# A minibinder against peptidyl-prolyl cis-trans isomerase C

The target is peptidyl-prolyl cis-trans isomerase C from Pseudomonas alcaligenes.

Target sequence: MPKAMARHILVKTEAEAAALKKRIAAGEAFDVLAKKYSTCPSGKKGGDLGEVRPGQMVRAVDQVIFKKPLREVHGPVKTQFGYHLIQVFYRE

Starting binder sequence: HMTFDLDDIEKFMEQMGKLFDLVLEKEGSNGYAKAFGFMLKLVDPDMSEEERKAKLEELNEYVKELQ

Every structure and change in binding described here is a prediction model's estimate, presumably sensible, and none has been measured.

## Around target F81 and M57

The first design makes the substitution I9L in the binder's first helix, where isoleucine rests against target F81. Predicted affinity is higher, and this design becomes the baseline. L9 keeps the contact, and binder L40 now also reaches target V61. The two side chains are alike in size and hydrophobicity, so the benefit probably comes from shape or from leucine's greater preference for a helix.

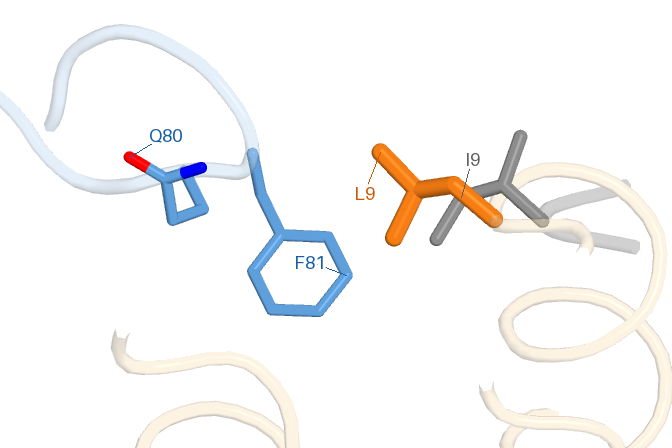
I9L beside target Q80 and F81, with the old side chain in gray, the new one in orange and target residues in blue. In every panel, a dashed line is a polar contact in that particular model; the text goes by what most predictions agree on, which may be fewer bonds.

S29E+L40I+K41A alters a loop serine that hydrogen-bonds to target D48, along with two residues of the second helix. L40 lies among target M57, V58, V61, T79 and F81, while K41 touches target Q56 and M57 and hydrogen-bonds to the backbone of G55. Computed binding goes down sharply, and the binder cannot be placed reliably. Glutamate may repel target D48, isoleucine may fit the hydrophobic patch poorly, and alanine cannot make lysine's hydrogen bond.

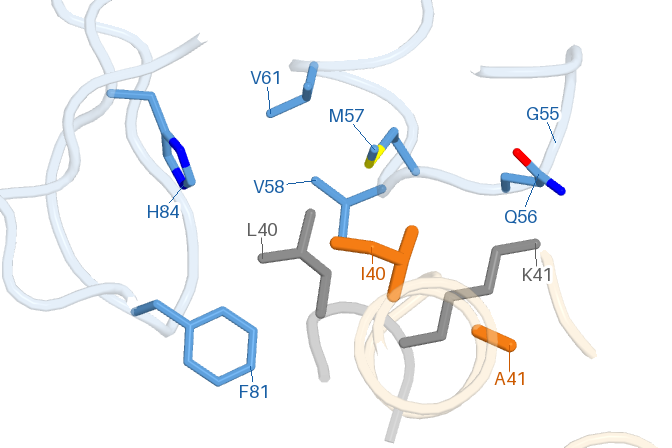
L40I and K41A with target G55, M57, V58, V61 and F81.

## The central pocket and its surroundings

In F20N+N30Q+F36H, two phenylalanines become polar. Binder F20 covers target P41 and S42, N30 grazes target G50 and E51, and F36 occupies a pocket formed by target H8, C40, L49, M57 and H84. The design scores far below the baseline and has no dependable binding geometry. Loss of hydrophobic burial is a likely cause, though the substitutions cannot be judged separately.

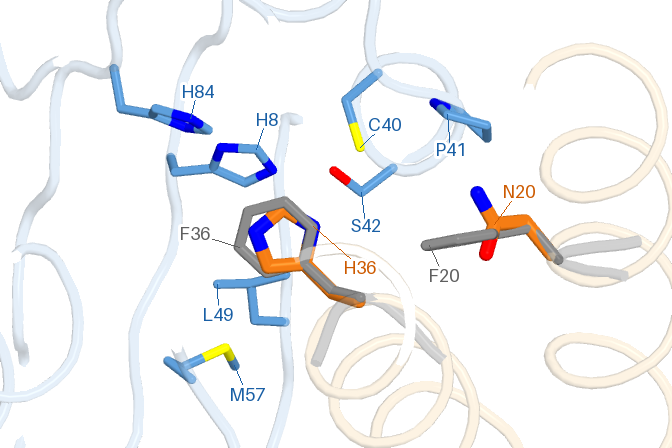
F36H and F20N laid onto the baseline's pose, near target H8, P41, S42, L49, M57 and H84.

E57K reverses a charge in the binder's third helix, at a residue with no lasting contact with the target. Predicted affinity is lower. The lysine makes no steady contact either, so the contacts do not explain the result.

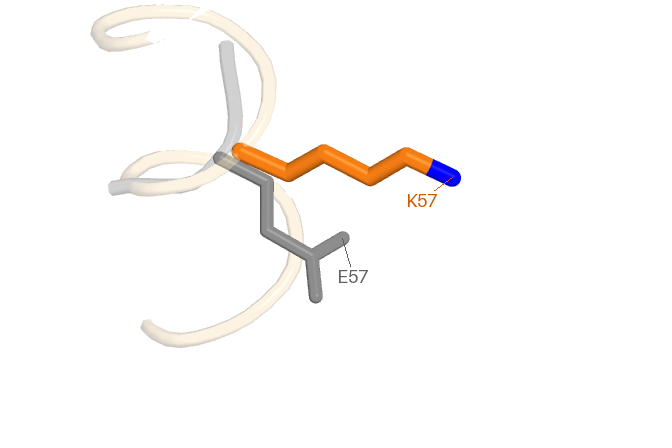
E57K, with no target residue close enough to be drawn.

Y32W enlarges a ring in the second helix that lies against target S42, K45 and L49. This single substitution sends computed binding far down and leaves the binder's position uncertain. The site seems closely matched to tyrosine, whose shape and hydroxyl group an indole does not reproduce.

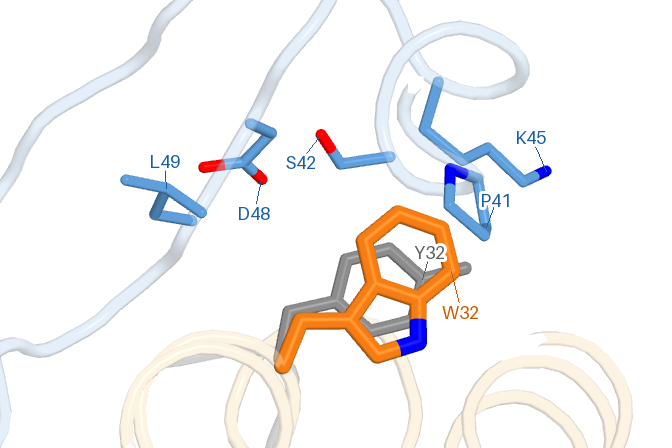
Y32W next to target S42, K45, D48 and L49.

D21N+Y32W pairs the same ring change with neutralization of binder D21, which is in only marginal contact with target K44. Predicted affinity is far lower than the baseline's, and no clear arrangement emerges. Tryptophan alone is enough for such a loss, and asparagine does not compensate for it.

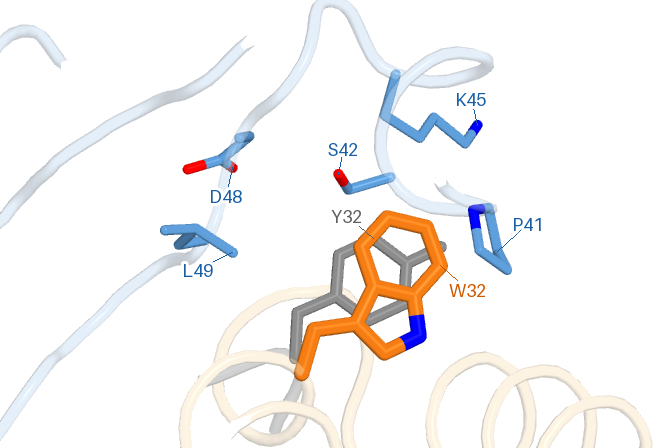
The Y32W substitution of D21N+Y32W, with target S42, K45 and L49.

M16A+F20Y+L40F spans both interface helices. Binder M16 brushes target P41, F20 sits over target P41 and S42, and L40 fills the patch between target M57 and F81. The design scores far below the baseline, with no trustworthy placement. An aromatic ring may be too bulky for the leucine site, or the added hydroxyl at position 20 may be costly to bury.

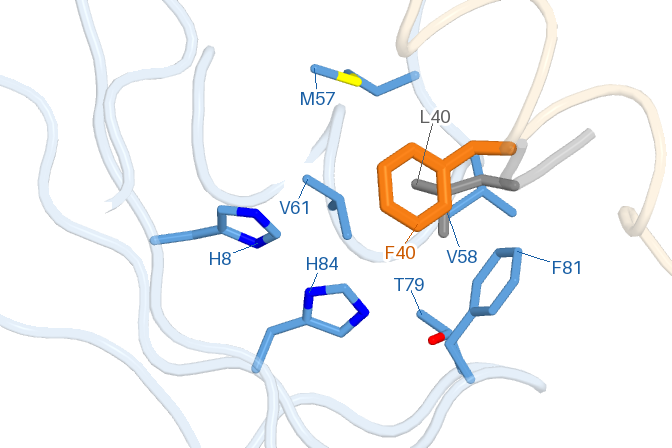
L40F among target M57, V58, V61, T79 and F81.

With F20W+K34R+M39L, the ring over target P41 and S42 grows larger. The other substitutions replace K34, which skims target Q56, and M39, which leans on target F81. Computed binding goes down steeply, and the complex is too uncertain for contacts to be read. Each substitution preserves its chemical class, which suggests that shape matters at one or more of these positions.

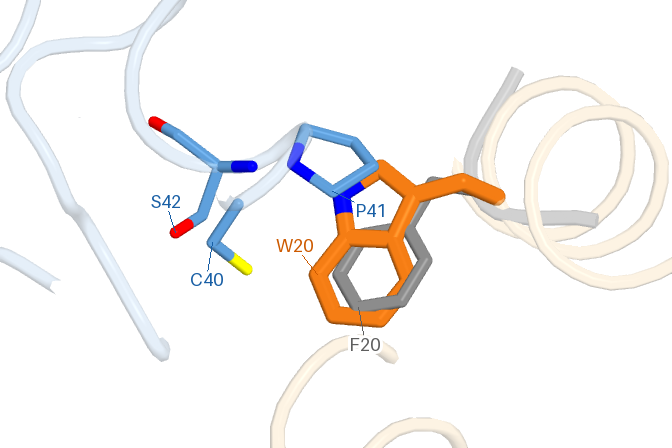
F20W beside target C40, P41 and S42.

## The flanks at target K45, L49 and Q80

L9I+L24R+P45N restores isoleucine beside target F81 and changes two peripheral residues: L24, which touches target K45, and the loop residue P45, which touches target Q80. The design scores above the baseline and replaces it.

I9 now contacts target Q80 and F81, and N45 hydrogen-bonds to target Q80. R24 stays against target K45 despite their like charges, while binder Y32 loses its contact with that lysine. Because L9I undoes a favorable substitution, the gain probably comes from one or both of the others. Pairing two amides at target Q80 is a plausible source, but N45 is not tested alone.

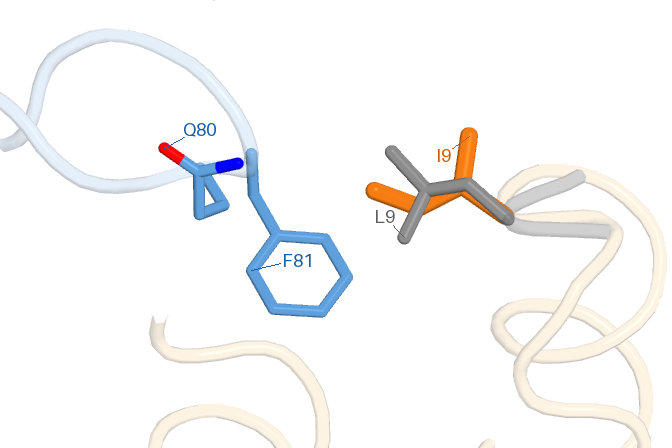
L9I with target Q80 and F81.

Y32F+A33R changes neighbors at the start of the second helix. Y32 lies against target D48 and L49, and A33 touches target V52 while making a backbone-to-backbone hydrogen bond with target L49. Predicted affinity is much lower, and the binder finds no well-defined position. Where two backbones come so close there is probably little room for arginine, although the missing tyrosine hydroxyl may also matter.

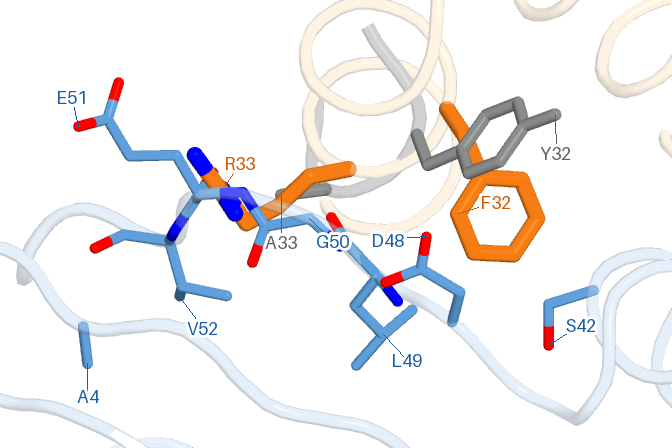
A33R and Y32F laid onto the baseline's pose, near target D48, L49 and V52.

I9Q+M16T puts polar side chains on the first helix, where I9 meets target Q80 and F81 and M16 lightly touches target P41. Computed binding goes far down, leaving no reliable picture of the complex. Glutamine is presumably a poorer partner for the target's phenyl ring, and threonine may weaken the helix.

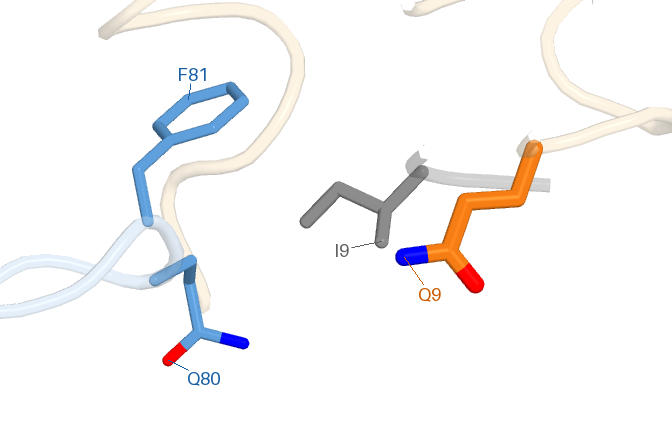
I9Q laid onto the baseline's pose, beside target Q80 and F81.

R24L+N45P+E57K removes the arginine beside target K45 and the asparagine bonded to target Q80, and reverses the charge of the remote E57. It amounts to the starting sequence with K57, and it scores far below the baseline.

L24 and P45 resume their original contacts. Binder S29 regains its hydrogen bond to target D48, and Y32 and A33 gain contacts with target S42 and L49, respectively. However, I9 and F12 both leave target F81, and F20 leaves target S42. The first helix appears less well seated, and the loss agrees with the earlier outcomes at these three positions.

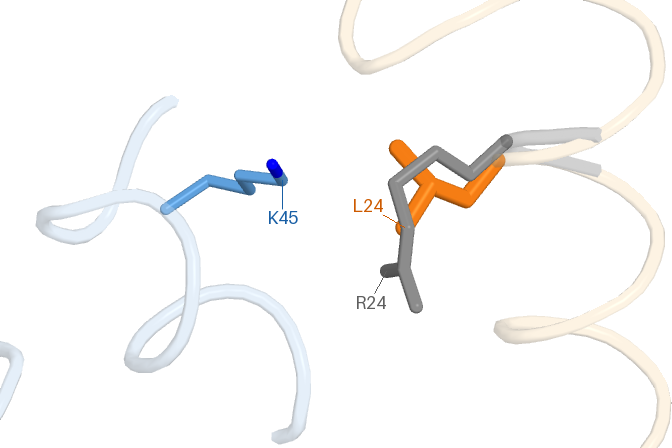
R24L beside target K45.

## Along the binder's second helix

I9P+M39F+N45P changes three residues near the target loop that carries Q80 and F81. Binder I9 touches both of these, M39 lies between target C40 and F81, and N45 hydrogen-bonds to target Q80. Predicted affinity is far lower.

P9 still meets target F81, but F39 moves to target H84 and P45 to target T79. Binder N30 gains hydrogen bonds to target Q56 and the E51 backbone, plus a contact with target R53. Meanwhile F36 loses target C40 and H84, and F20 loses target S42. The binder seems to shift partly out of the central pocket, perhaps because the new ring crowds F36 or because proline distorts the first helix. The new polar contacts do not make up the difference.

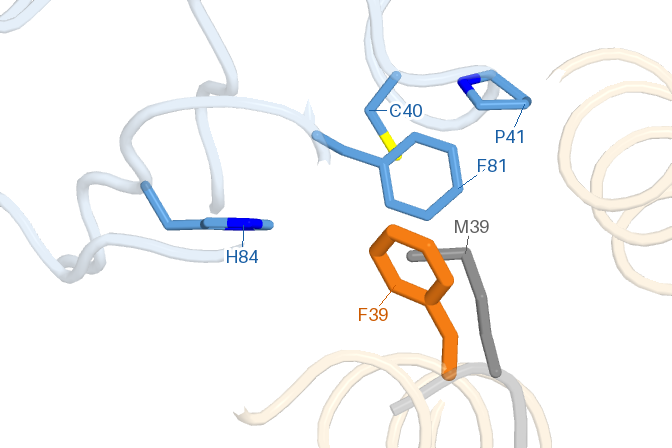
M39F among target C40, P41, F81 and H84.

D21S+G37A replaces an aspartate that forms a salt bridge with target K44 in this baseline, and a glycine that just reaches target Q56 and M57. Computed binding goes down. S21 has no steady partner, while A37 presses against target Q56 and M57. Binder K41 gains a hydrogen bond to the target Q56 backbone and Y32 regains target K45, but L40 loses target M57. The cost may lie in the missing salt bridge, or in a methyl group that wedges the second helix outward.

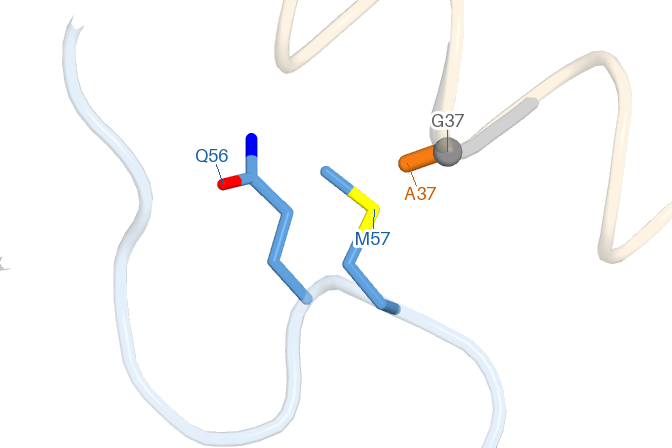
G37A facing target Q56 and M57.

V43T exchanges a methyl for a hydroxyl on a binder residue that contacts target Q80 and F81. The design scores far below the baseline. T43 retains only the F81 contact, and binder R24 no longer holds its charge near target K45. Since valine and threonine have nearly the same shape, polarity is the likely problem: the hydroxyl would give up water without finding a hydrogen-bond partner on the target.

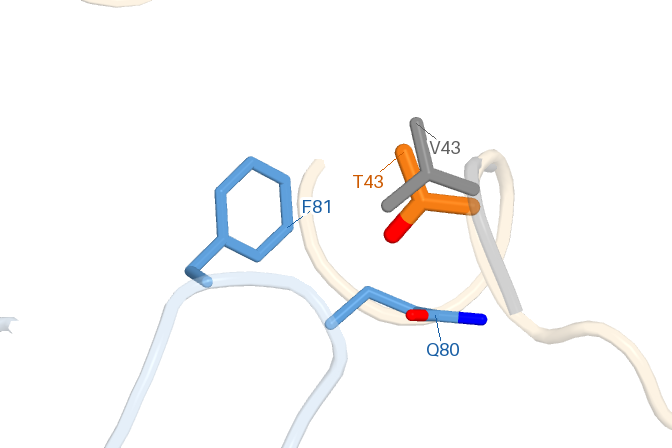
V43T with target Q80 and F81.

## The target stretch from D48 to M57

In G17M+S29M+K41N, two small residues become methionine: G17, at the edge of target P41, and S29, loosely beside target D48, L49 and G50. The third, K41, lies along target M57 and hydrogen-bonds to the target G55 backbone. Predicted affinity is much lower, with no credible docking arrangement. Asparagine is probably too short to do both of lysine's jobs, and the methionines may add crowding.

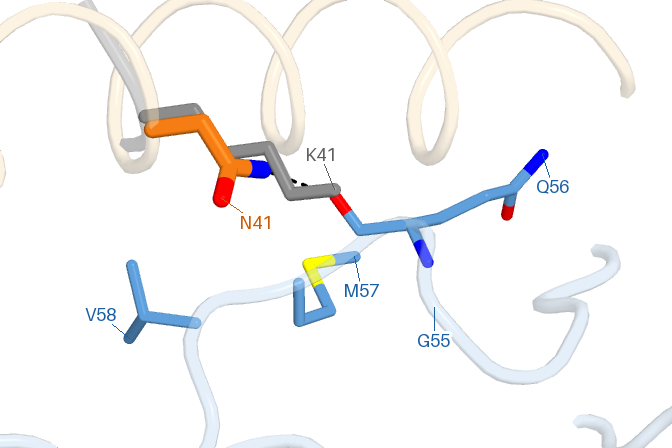
K41N near target G55, Q56, M57 and V58.

I9L+G31K replaces the isoleucine beside target Q80 and F81, together with a loop glycine that has no steady target contact. Computed binding goes up, and both substitutions pass into the new baseline. L9 rests on target F81, and K31 only grazes target L49. Elsewhere, binder F20 gains target C40, S29 gains target K45 and Y32 gains target S42. The earlier result for I9L alone makes leucine a likely contributor, while the part played by K31 remains unknown.

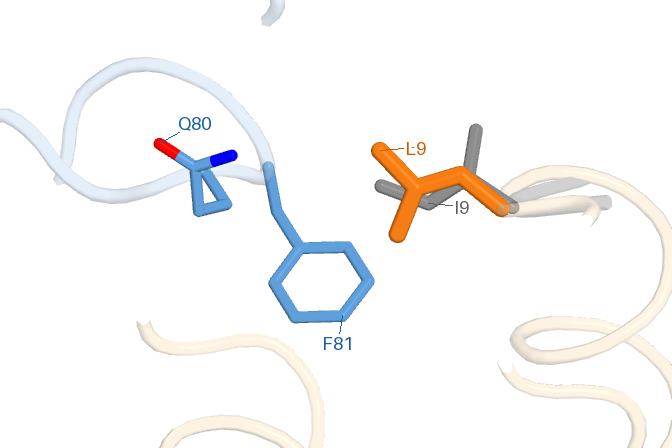
The I9L substitution of I9L+G31K, beside target Q80 and F81.

R24K+A33K+F36H changes R24, now in slight contact with target K45, and two central residues. A33 sits against target L49 and V52, with its backbone bonded to the former, and F36 fills the pocket lined by target H8 and H84. The design scores far below the baseline, and its binding mode is unresolved. As with the earlier designs containing A33R or F36H, crowding at position 33 and polarity at position 36 are plausible causes, though neither is isolated.

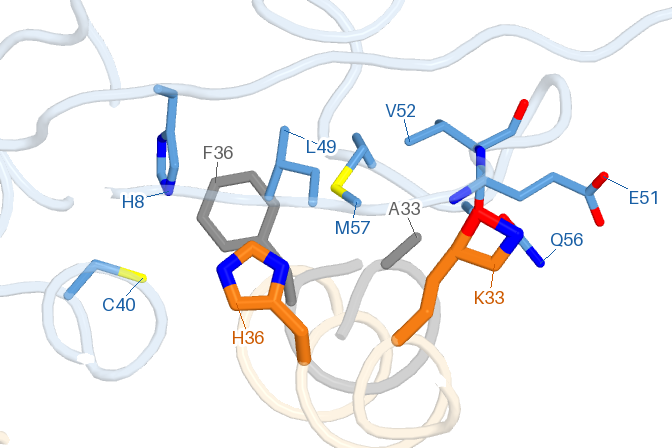
F36H and A33K among target H8, C40, L49, V52 and M57.

## What the target asks of a binder

The best design differs from the start by I9L+L24R+G31K+P45N. Its predicted affinity is far higher than that of the starting binder, and its interface is modelled with confidence.

Final binder sequence: HMTFDLDDLEKFMEQMGKLFDLVREKEGSNKYAKAFGFMLKLVDNDMSEEERKAKLEELNEYVKELQ

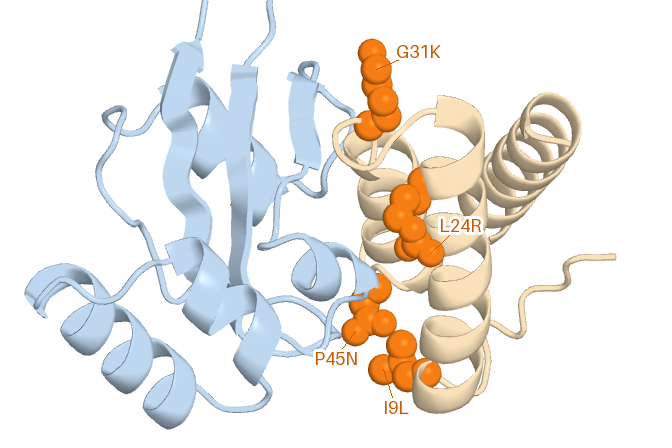
The whole final complex, with the target in pale blue, the binder in pale orange and side chains that differ from the start as orange spheres.

The predictions favor a closely fitted hydrophobic center. Binder F36 occupies the pocket of target H8, C40, L49, M57 and H84, F20 covers target C40 to S42, and L40 meets target V58, V61, T79 and F81. Binder L9, F12, M13, M39 and V43 complete a nonpolar collar around target F81. The clearest preferences come from single substitutions: leucine over isoleucine at binder position 9, tyrosine over tryptophan at 32, valine over threonine at 43 and, away from the interface, glutamate over lysine at 57.

Around that center, the favored designs keep a small alanine at 33, where the backbone pairs with target L49, a long lysine at 41 that reaches the target G55 backbone, and an asparagine at 45 that bonds to target Q80. These preferences rest on combined substitutions and are less certain, as is any benefit from R24 or K31. With the same caution, the predictions argue against polar residues at binder positions 9, 20 and 36, larger side chains at 20, 33, 39 and 40, and proline within the first helix. Added contacts at the rim are not expected to repay a loss of packing in the center.